# Nanobody swaps against a DUF4440 domain-containing protein

Target, a DUF4440 domain-containing protein from Actinomycetes: MSSEVHEAASGQAEERAIRALFEATSAAWSDGDAGAFVGRYAQDATVILPGVHLRDRDGIRSAMGAAFAGPLKGSRRIHTTETVRFLGPDVAVVVTRSVTTFAGEVEPPADRWELATWTLVRRGGEWLVEAYHSSPAGLSG

Starting nanobody, numbered sequentially rather than by an antibody scheme: DVQLQESGGGLVQAGGSLRLSCAASGSISVFQFVGWWRQAPGKEREFVARIDSYRRTYLADSVKGRFTISIDSAENTLALQMNRLKPEDTAVYYCFAFNLLQYWGQGTQVTVSS

The predicted pose of the binder on its target:
């Protein structure tokens, strides 16, 4: 029984699935599509960042929809995975470096990067965002 | 919850200047950016200028070279210096702050007469 090789390959498959989730949310952001954006969020998902606490998928969809219609129109958001830790077969904690490039910018400035922690849960064969928390990656000078 | 209060609007002749100010009840530093939008009668609200937490500025093409946006950190206020005003700049000007959620002031009227 080669369970170690099988688990490593399964772990790589689940890591790829998680990266695909981030790519899908980034694509939805670029499209300004709030419905697609929250498509991989759990019903009771939470989002926290400085000054913001969204308590469920409907609140996230509403905030993103308004933002895509205004301040985030034409923006792009990128997530670069730093770590993926599996706490069990259906729970992962992920750290990303993330940044938004606003309309009219060629590239994001170096000091806009954020660190984010994601709690992901697997339900029905799909990974969903259960919690998201982000803050600026650097300390102000 | 953050509250924004504009001041400095008024009546000015074409070619003149006004300086708008916006006081925030909470620290401006928590926002990805703060800025100004305006709405003329019968038109949609439109972007004027923004400044981010690192003091980078972005202005609408229609106001470049005439308007300057700045933050006074000591006073926790946002300012818009408007020079060479035109009748087309007549609008209600709204202070605006963004960190995923959108916060709006109540607006201040700017009227530019010919």
């Amino acid at each position: 029984m080669s369970s170690e090789v099988h688990e490593a390959a399964s772990g790589q498959a689940e890591e790829r699935a998680i990266r695909a989730l981030f790519e899908a949310t980034s694509a939805a952001w670029s499209d300004g599509d709030a419905g697609a954006f929250v498509g991989r969020y759990a019903q009771d998902a939470t989002v926290i960042l400085p000054g913001v606490h969204l308590r469920d998928r409907d609140g996230i969809r509403s905030a993103m929809g308004a933002a895509f219609a205004g301040p985030l129109k034409g923006s792009r958001r990128i997530h670069t995975t730093e770590t993926v830790r599996f706490l069990g077969p259906d729970v992962a904690v992920v750290v990303t470096r993330s940044v938004t490039t606003f309309a009219g910018e060629v590239e994001p400035p170096a000091d806009r990067w954020e660190l984010a922690t994601w709690t992901l849960v697997r339900r029905g064969g799909e990974w969903l965002v259960e919690a998201y928390h982000s803050s600026p990656a650097g300390l102000s000078g | 919850d953050v509250q924004l209060q504009e001041s400095g609007g008024g009546l000015v002749q074409a070619g003149g200047s006004l300086r708008l100010s916006c006081a925030a009840s909470g620290s401006i530093s928590v926002f990805q950016f703060v800025g100004w939008w305006r709405q003329a009668p019968g038109k949609e609200r439109e972007f004027v200028a923004r400044i981010d937490s690192y003091r980078r500025t972005y202005l609408a093409d229609s106001v470049k070279g005439r308007f300057t946006i700045s933050i006074d950190s000591a006073e926790n206020t946002l300012a818009l210096q408007m020079n060479r005003l035109k009748p087309e700049d007549t609008a209600v000007y709204y202070c605006f702050a963004f960190n995923l959620l959108q916060y709006w002031g109540q607006g201040t009227q700017v009227t530019v007469s010919s």

All structures and binding effects here are model predictions, and experiments might show otherwise.

## Round 1: F96->N + F98->T + L100->M

In the binder's CDR3, F96 rested on target P71, F98 on target A67, P71 and L72, and L100 on target M64. Under these swaps, predicted affinity fell sharply, and the starting design was retained. The variant could not be placed reliably. Losing two aromatic rings may have mattered, but no swap was isolated.

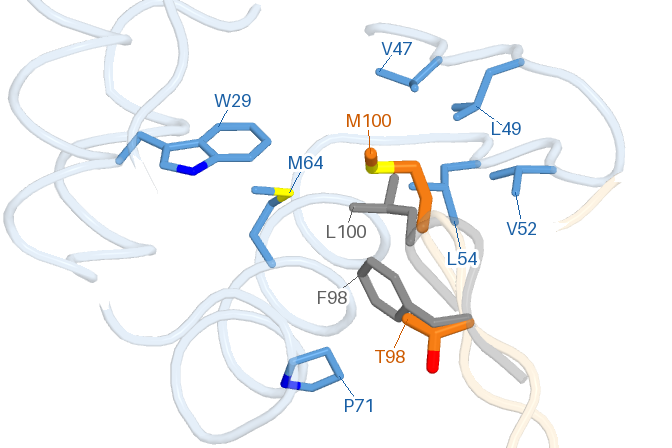
L100->M and F98->T overlaid on the earlier pose near target L49, M64 and P71, with old side chains gray, new ones orange and target residues blue. Throughout, dashed lines are the polar contacts of just the one model drawn; the description keeps to bonds found in a majority of the models.

## Round 2: F98->P

Binder F98 covered target A67, P71 and L72. Proline alone made the binder bind far worse in the model and was discarded. Again no dependable pose emerged. Proline offers less nonpolar surface and restricts the backbone, either of which could have disrupted CDR3.

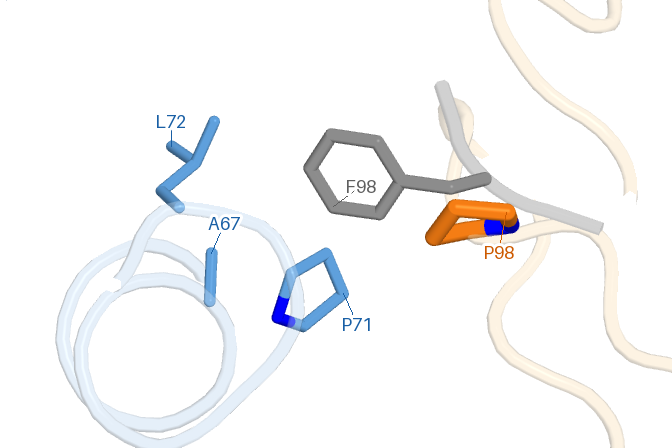
F98->P overlaid on the earlier pose beside target A67, P71 and L72.

## Round 3: Q32->M

Q32, in the binder's CDR1, grazed target L49, F102 and E114. Given Q32->M, the model expected improved binding, and this became the best design so far. Methionine only brushed L49, and binder R56 lost its salt bridge to target D111, so the contacts did not explain the gain.

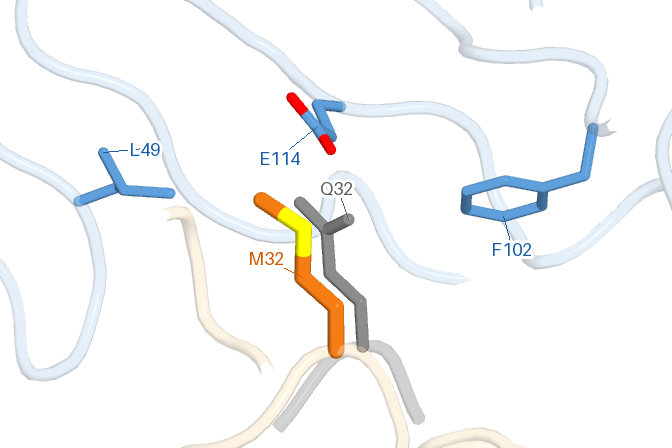
Q32->M near target L49, F102 and E114.

## Round 4: L101->M

Binder L101, in CDR3, lightly touched target L54 and A63. With L101->M, predicted binding came out weaker than for the best design so far, so leucine stayed. Methionine kept only the faint A63 contact, although binder R56 regained its salt bridge. Branched leucine perhaps fitted this nonpolar edge better.

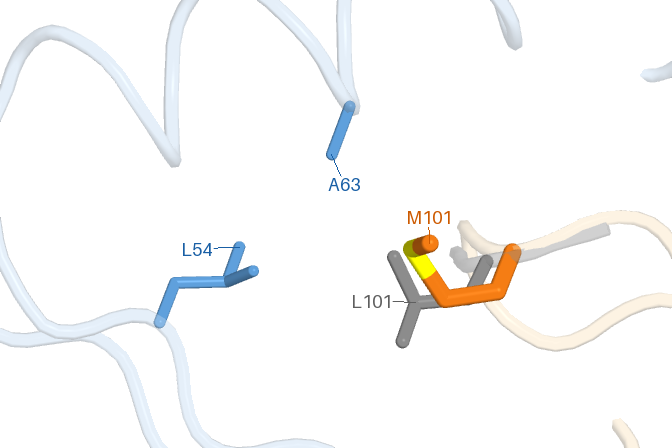
L101->M beside target L54 and A63.

## Round 5: Y58->H

Y58, in the binder's CDR2, lay against target E105 and hydrogen-bonded to it. Y58->H was neutral for predicted binding and was not adopted. Histidine made no lasting target contact, suggesting that the tyrosine's interactions had contributed little.

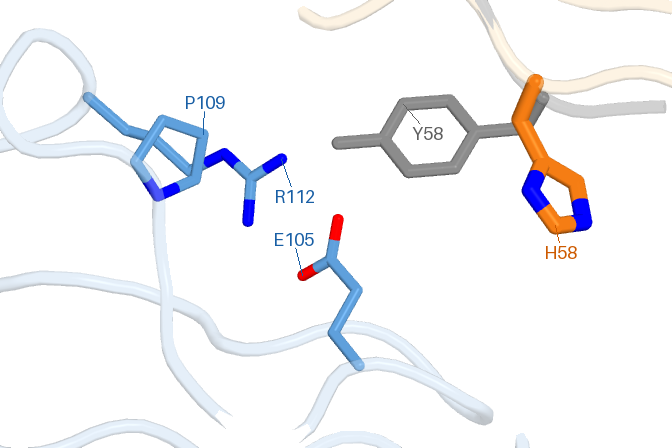
Y58->H near target E105, P109 and R112.

## Round 6: R56->H

Binder R56, in CDR2, leaned on target P109. Under R56->H, computed affinity rose, and the swap was kept. Histidine held P109 and hydrogen-bonded to target D111, while binder R50 gained a salt bridge to target E105 and binder Y58 met target G104. A compact ring may have served both P109 and D111 better than a long, flexible chain.

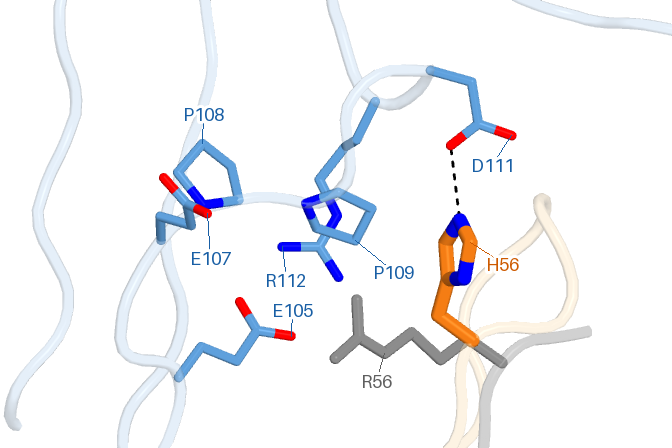
R56->H among target E105, P109, D111 and R112.

## Round 7: S53->R

Binder S53, in CDR2, had no consistent partner on the target. S53->R made the binder bind better in the prediction and was carried forward. Arginine packed against target P136, probably helped by its greater reach.

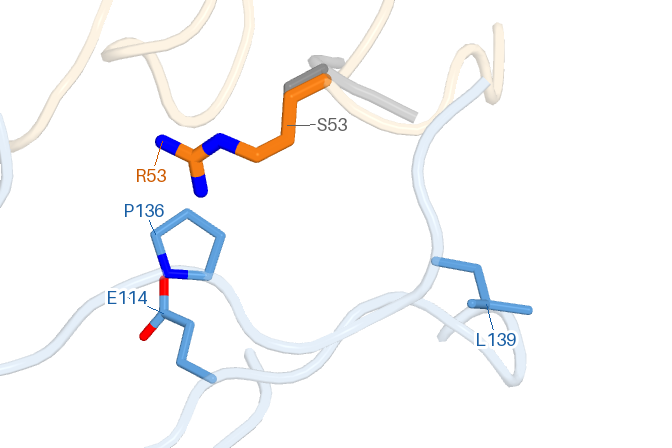
S53->R near target E114, P136 and L139.

## Round 8: F98->L

Binder F98 still spanned target A67, P71 and L72. Given F98->L, the model expected diminished binding, and phenylalanine remained. Leucine held P71 and L72 but lost A67, while binder M32 gained target T100 and F102. In this background, the smaller side chain seemed to cover the patch less fully.

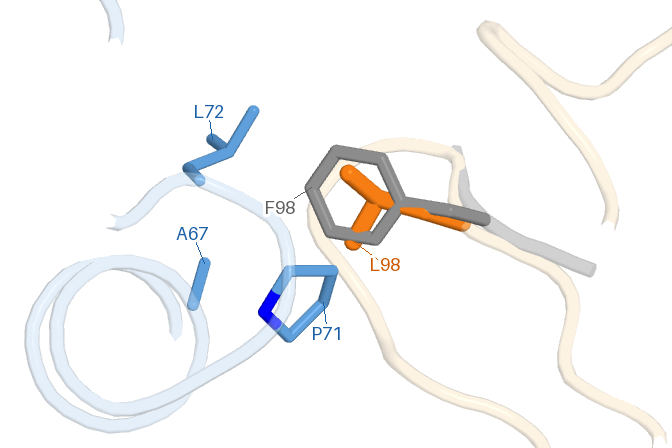
F98->L against target A67, P71 and L72.

## Round 9: R53->L

Binder R53 lay on target P136. With R53->L, modelled binding came out weaker than for the best design so far, which stood. Leucine touched both P136 and target L139, so added nonpolar contact was not enough. Arginine's charge may have suited the surroundings, which include target E114, though no salt bridge was seen.

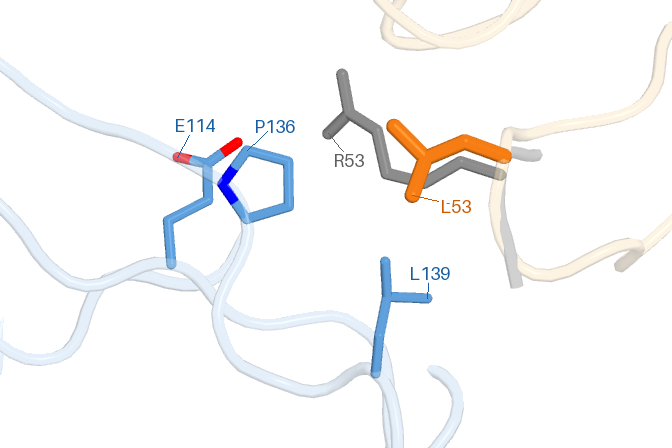
R53->L near target E114, P136 and L139.

## Round 10: H56->K

Binder H56 sat on target P109 and hydrogen-bonded to target D111. H56->K was a large loss for predicted binding and was dropped. Lysine merely skimmed target E105, P109 and R112. Binder R50 lost its bonds to target A103 and E105, while binder Y58 gained hydrogen bonds to target E105 and R112. As with arginine, a long cation seemed to organize this region less well than histidine.

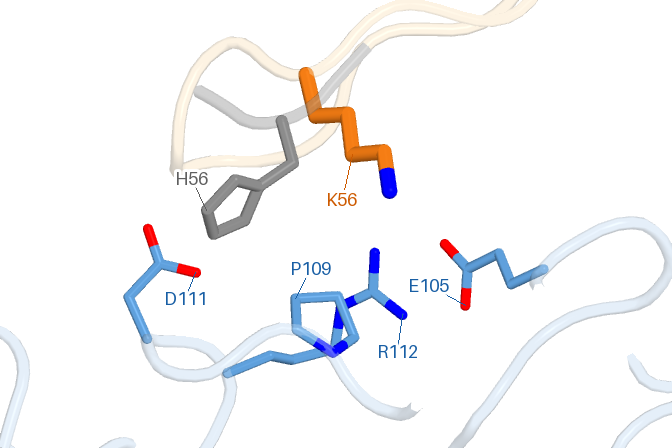
H56->K among target E105, P109, D111 and R112.

## Round 11: L100->H

Binder L100 nestled against target L49, V52 and M64. Under L100->H, predicted affinity dropped steeply, so leucine was retained. Histidine kept L49 and M64 and traded V52 for target W29. Burying polar ring nitrogens among these hydrophobic side chains was probably costly.

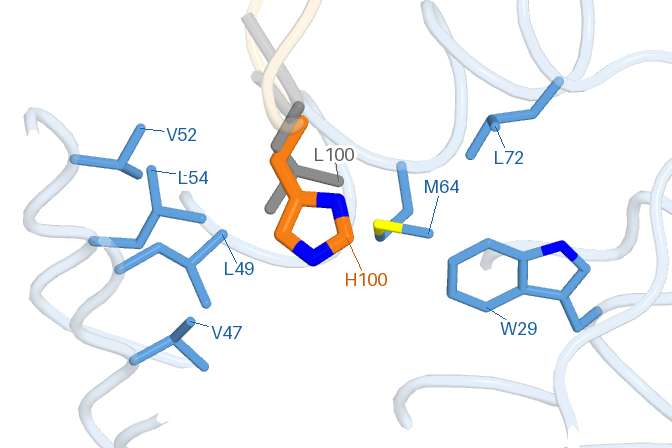
L100->H among target W29, L49, V52 and M64.

## Round 12: V30->I + F33->L + Q102->V

In the binder's CDR1, V30 touched target P50, and F33 touched target P71 and F102. In CDR3, Q102 lay on target P71 and hydrogen-bonded to the target's A66 backbone. Together the swaps made the binder bind better in the model, and all were kept.

I30 grazed target P50 and G51, L33 retained target F102, and V102 packed on target A67 and P71. Binder M32, W37 and L100 gained target F102, G70 and L54, respectively, while binder R53 and Y54 lost contacts around target P136 to L139. Nonpolar packing may have outweighed the lost hydrogen bond, but no single swap could be credited.

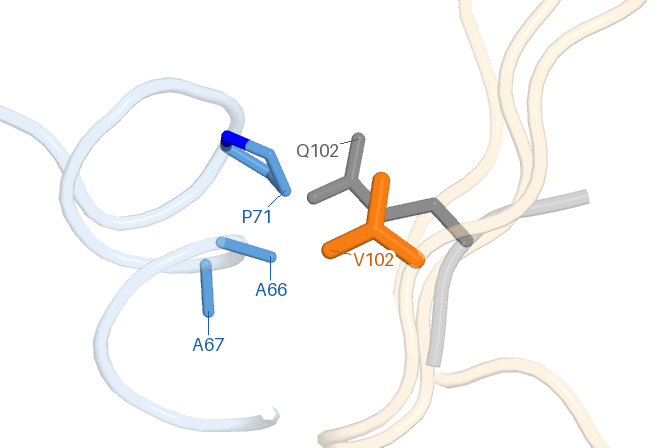
Q102->V beside target A66, A67 and P71.

## Round 13: R50->K

Binder R50, in CDR2, packed on target F102, hydrogen-bonded to the target's A103 backbone and formed a salt bridge with target E105. Given R50->K, the model expected greatly diminished binding, and arginine stayed. Lysine preserved only the A103 bond, and binder M32 lost target F102. Charge alone apparently could not replace arginine's broad, flat guanidinium group.

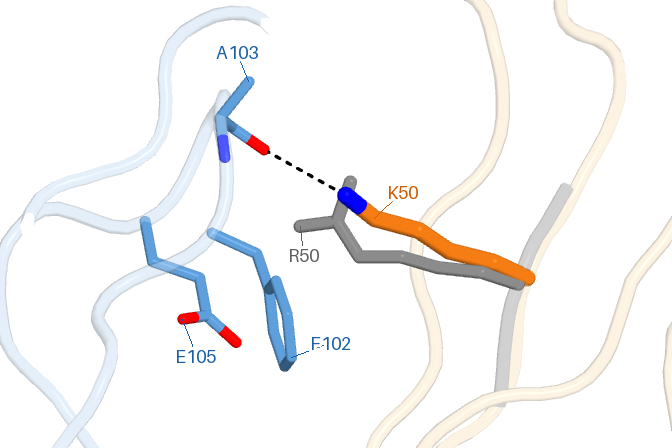
R50->K beside target F102, A103 and E105.

## Round 14: L33->I + L101->E + V102->I

Binder L33 contacted target F102, binder L101 target V52, and binder V102 target A67 and P71. With these swaps, computed binding came out weaker than for the best design so far, and none was kept. I33 and E101 retained their partners, while I102 exchanged A67 for target A66. Binder M32 lost target F102, and binder L100 lost target V52. Placing a charge against valine was one possible cause, untested on its own.

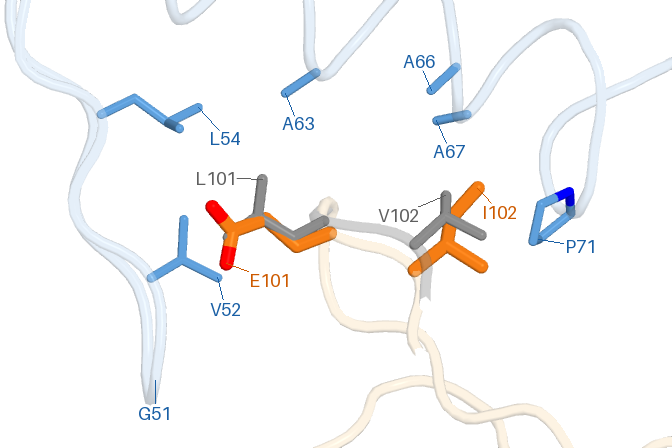
V102->I and L101->E near target V52, A66, A67 and P71.

## Round 15: L33->K

Binder L33 rested against target F102. L33->K was a heavy loss for predicted binding and was set aside. Lysine kept F102 and added packing and a backbone hydrogen bond with target P71, while binder L100 lost target L54. The new bond probably could not repay the cost of stripping water from a charge in a nonpolar spot.

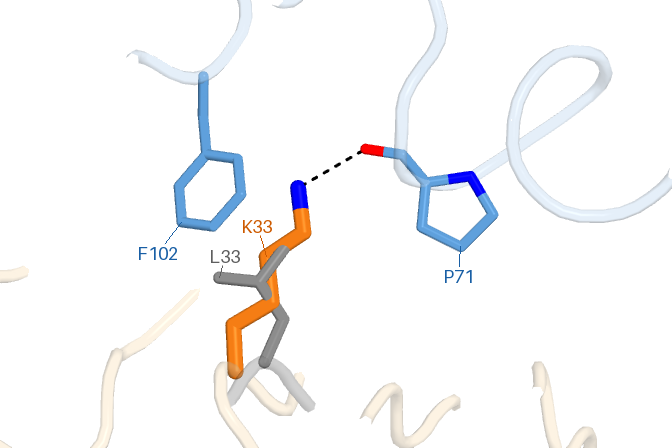
L33->K beside target P71 and F102.

## Round 16: R50->I

Binder R50 engaged target F102, A103 and E105. Under R50->I, modelled affinity fell a long way, and arginine was again retained. Isoleucine kept only the F102 packing, and binder M32 lost that same partner. Taken with the lysine result, this suggested that the position needed packing and polar bonding together.

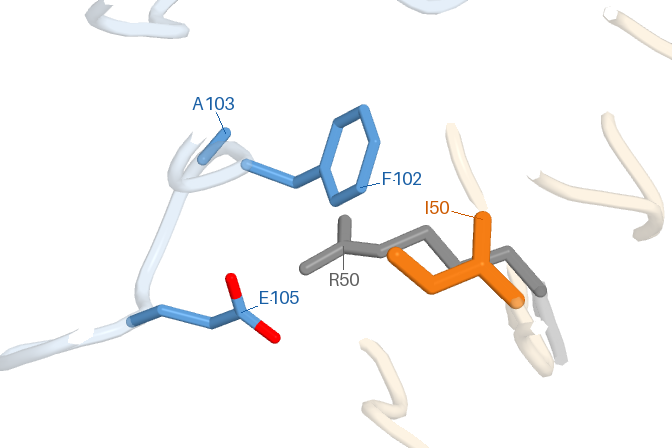
R50->I beside target F102, A103 and E105.

## Round 17: V102->W

Binder V102 sat on target A67 and P71. V102->W made the binder bind worse in the prediction and was not taken forward. Tryptophan lay on target G70 and P71, while binder W37 lost G70 and binder M32 and R50 lost target F102. Binder R53 and Y54 gained contacts elsewhere, but the bulky ring may have pushed the interface out of its better fit.

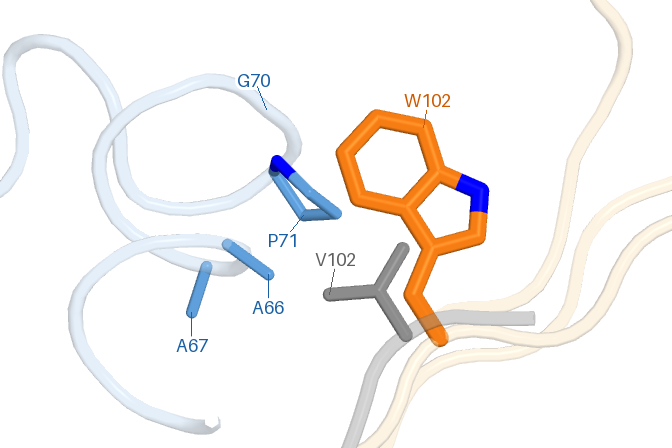
V102->W near target A66, A67, G70 and P71.

## Round 18: M32->E + Y54->G + F98->L

Binder M32 touched target F102 and R112, binder Y54 in CDR2 touched target D111 and R112, and binder F98 covered target A67, P71 and L72. Given all three swaps, the model expected improved binding, and they were kept.

E32 held F102 but sat near the like-charged target E114, G54 scarcely reached D111, and L98 retained only L72. Binder N99 gained target V52 and binder W104 gained target P71, while binder L100 lost target V52 and L54. These contacts did not readily explain the gain. F98->L alone had been unfavorable in round 8, so its effect may have depended on the other residues present.

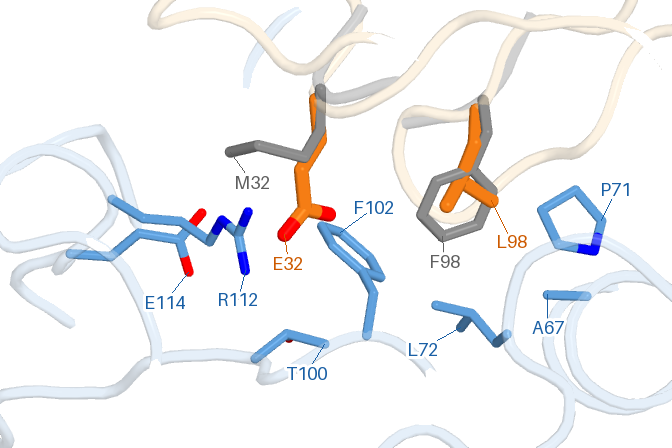
F98->L and M32->E with target P71, L72, F102, R112 and E114.

## The final design and what the target favors

The round 18 design was the best overall, with a confidently modelled interface and far stronger predicted binding than the start: DVQLQESGGGLVQAGGSLRLSCAASGSISIFELVGWWRQAPGKEREFVARIDRGRHTYLADSVKGRFTISIDSAENTLALQMNRLKPEDTAVYYCFALNLLVYWGQGTQVTVSS

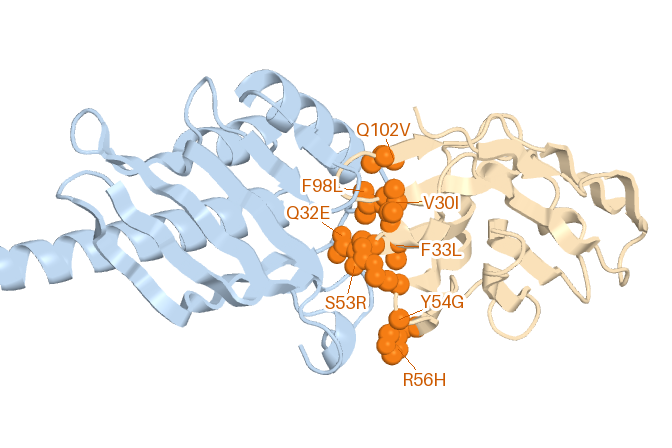
The whole final complex, with the target pale blue, the binder pale orange and side chains that differ from the start as orange spheres.

The predictions favor nonpolar side chains through much of the binder's CDR3: leucine at 100 against target L49 and M64, leucine at 101 near target V52, and valine rather than tryptophan at 102 over target A67 and P71. Binder F96 and framework W104 also cover P71, and binder N99 bonds to the target's P50 backbone. Position 98 suits a hydrophobic residue against target L72, with leucine succeeding only alongside other swaps.

Around target F102, they favor a nonpolar residue at binder 33 and arginine at binder 50, which also bonds to the target's A103 backbone. Elsewhere in CDR2, they favor histidine at 56 for target P109 and D111, and arginine at 53 near target P136.

They argue against proline at binder 98, histidine at 100, lysine at 33 or 56, and lysine or isoleucine at 50. Extra contacts alone did not ensure better predicted binding when the side chain's chemistry suited its surroundings poorly.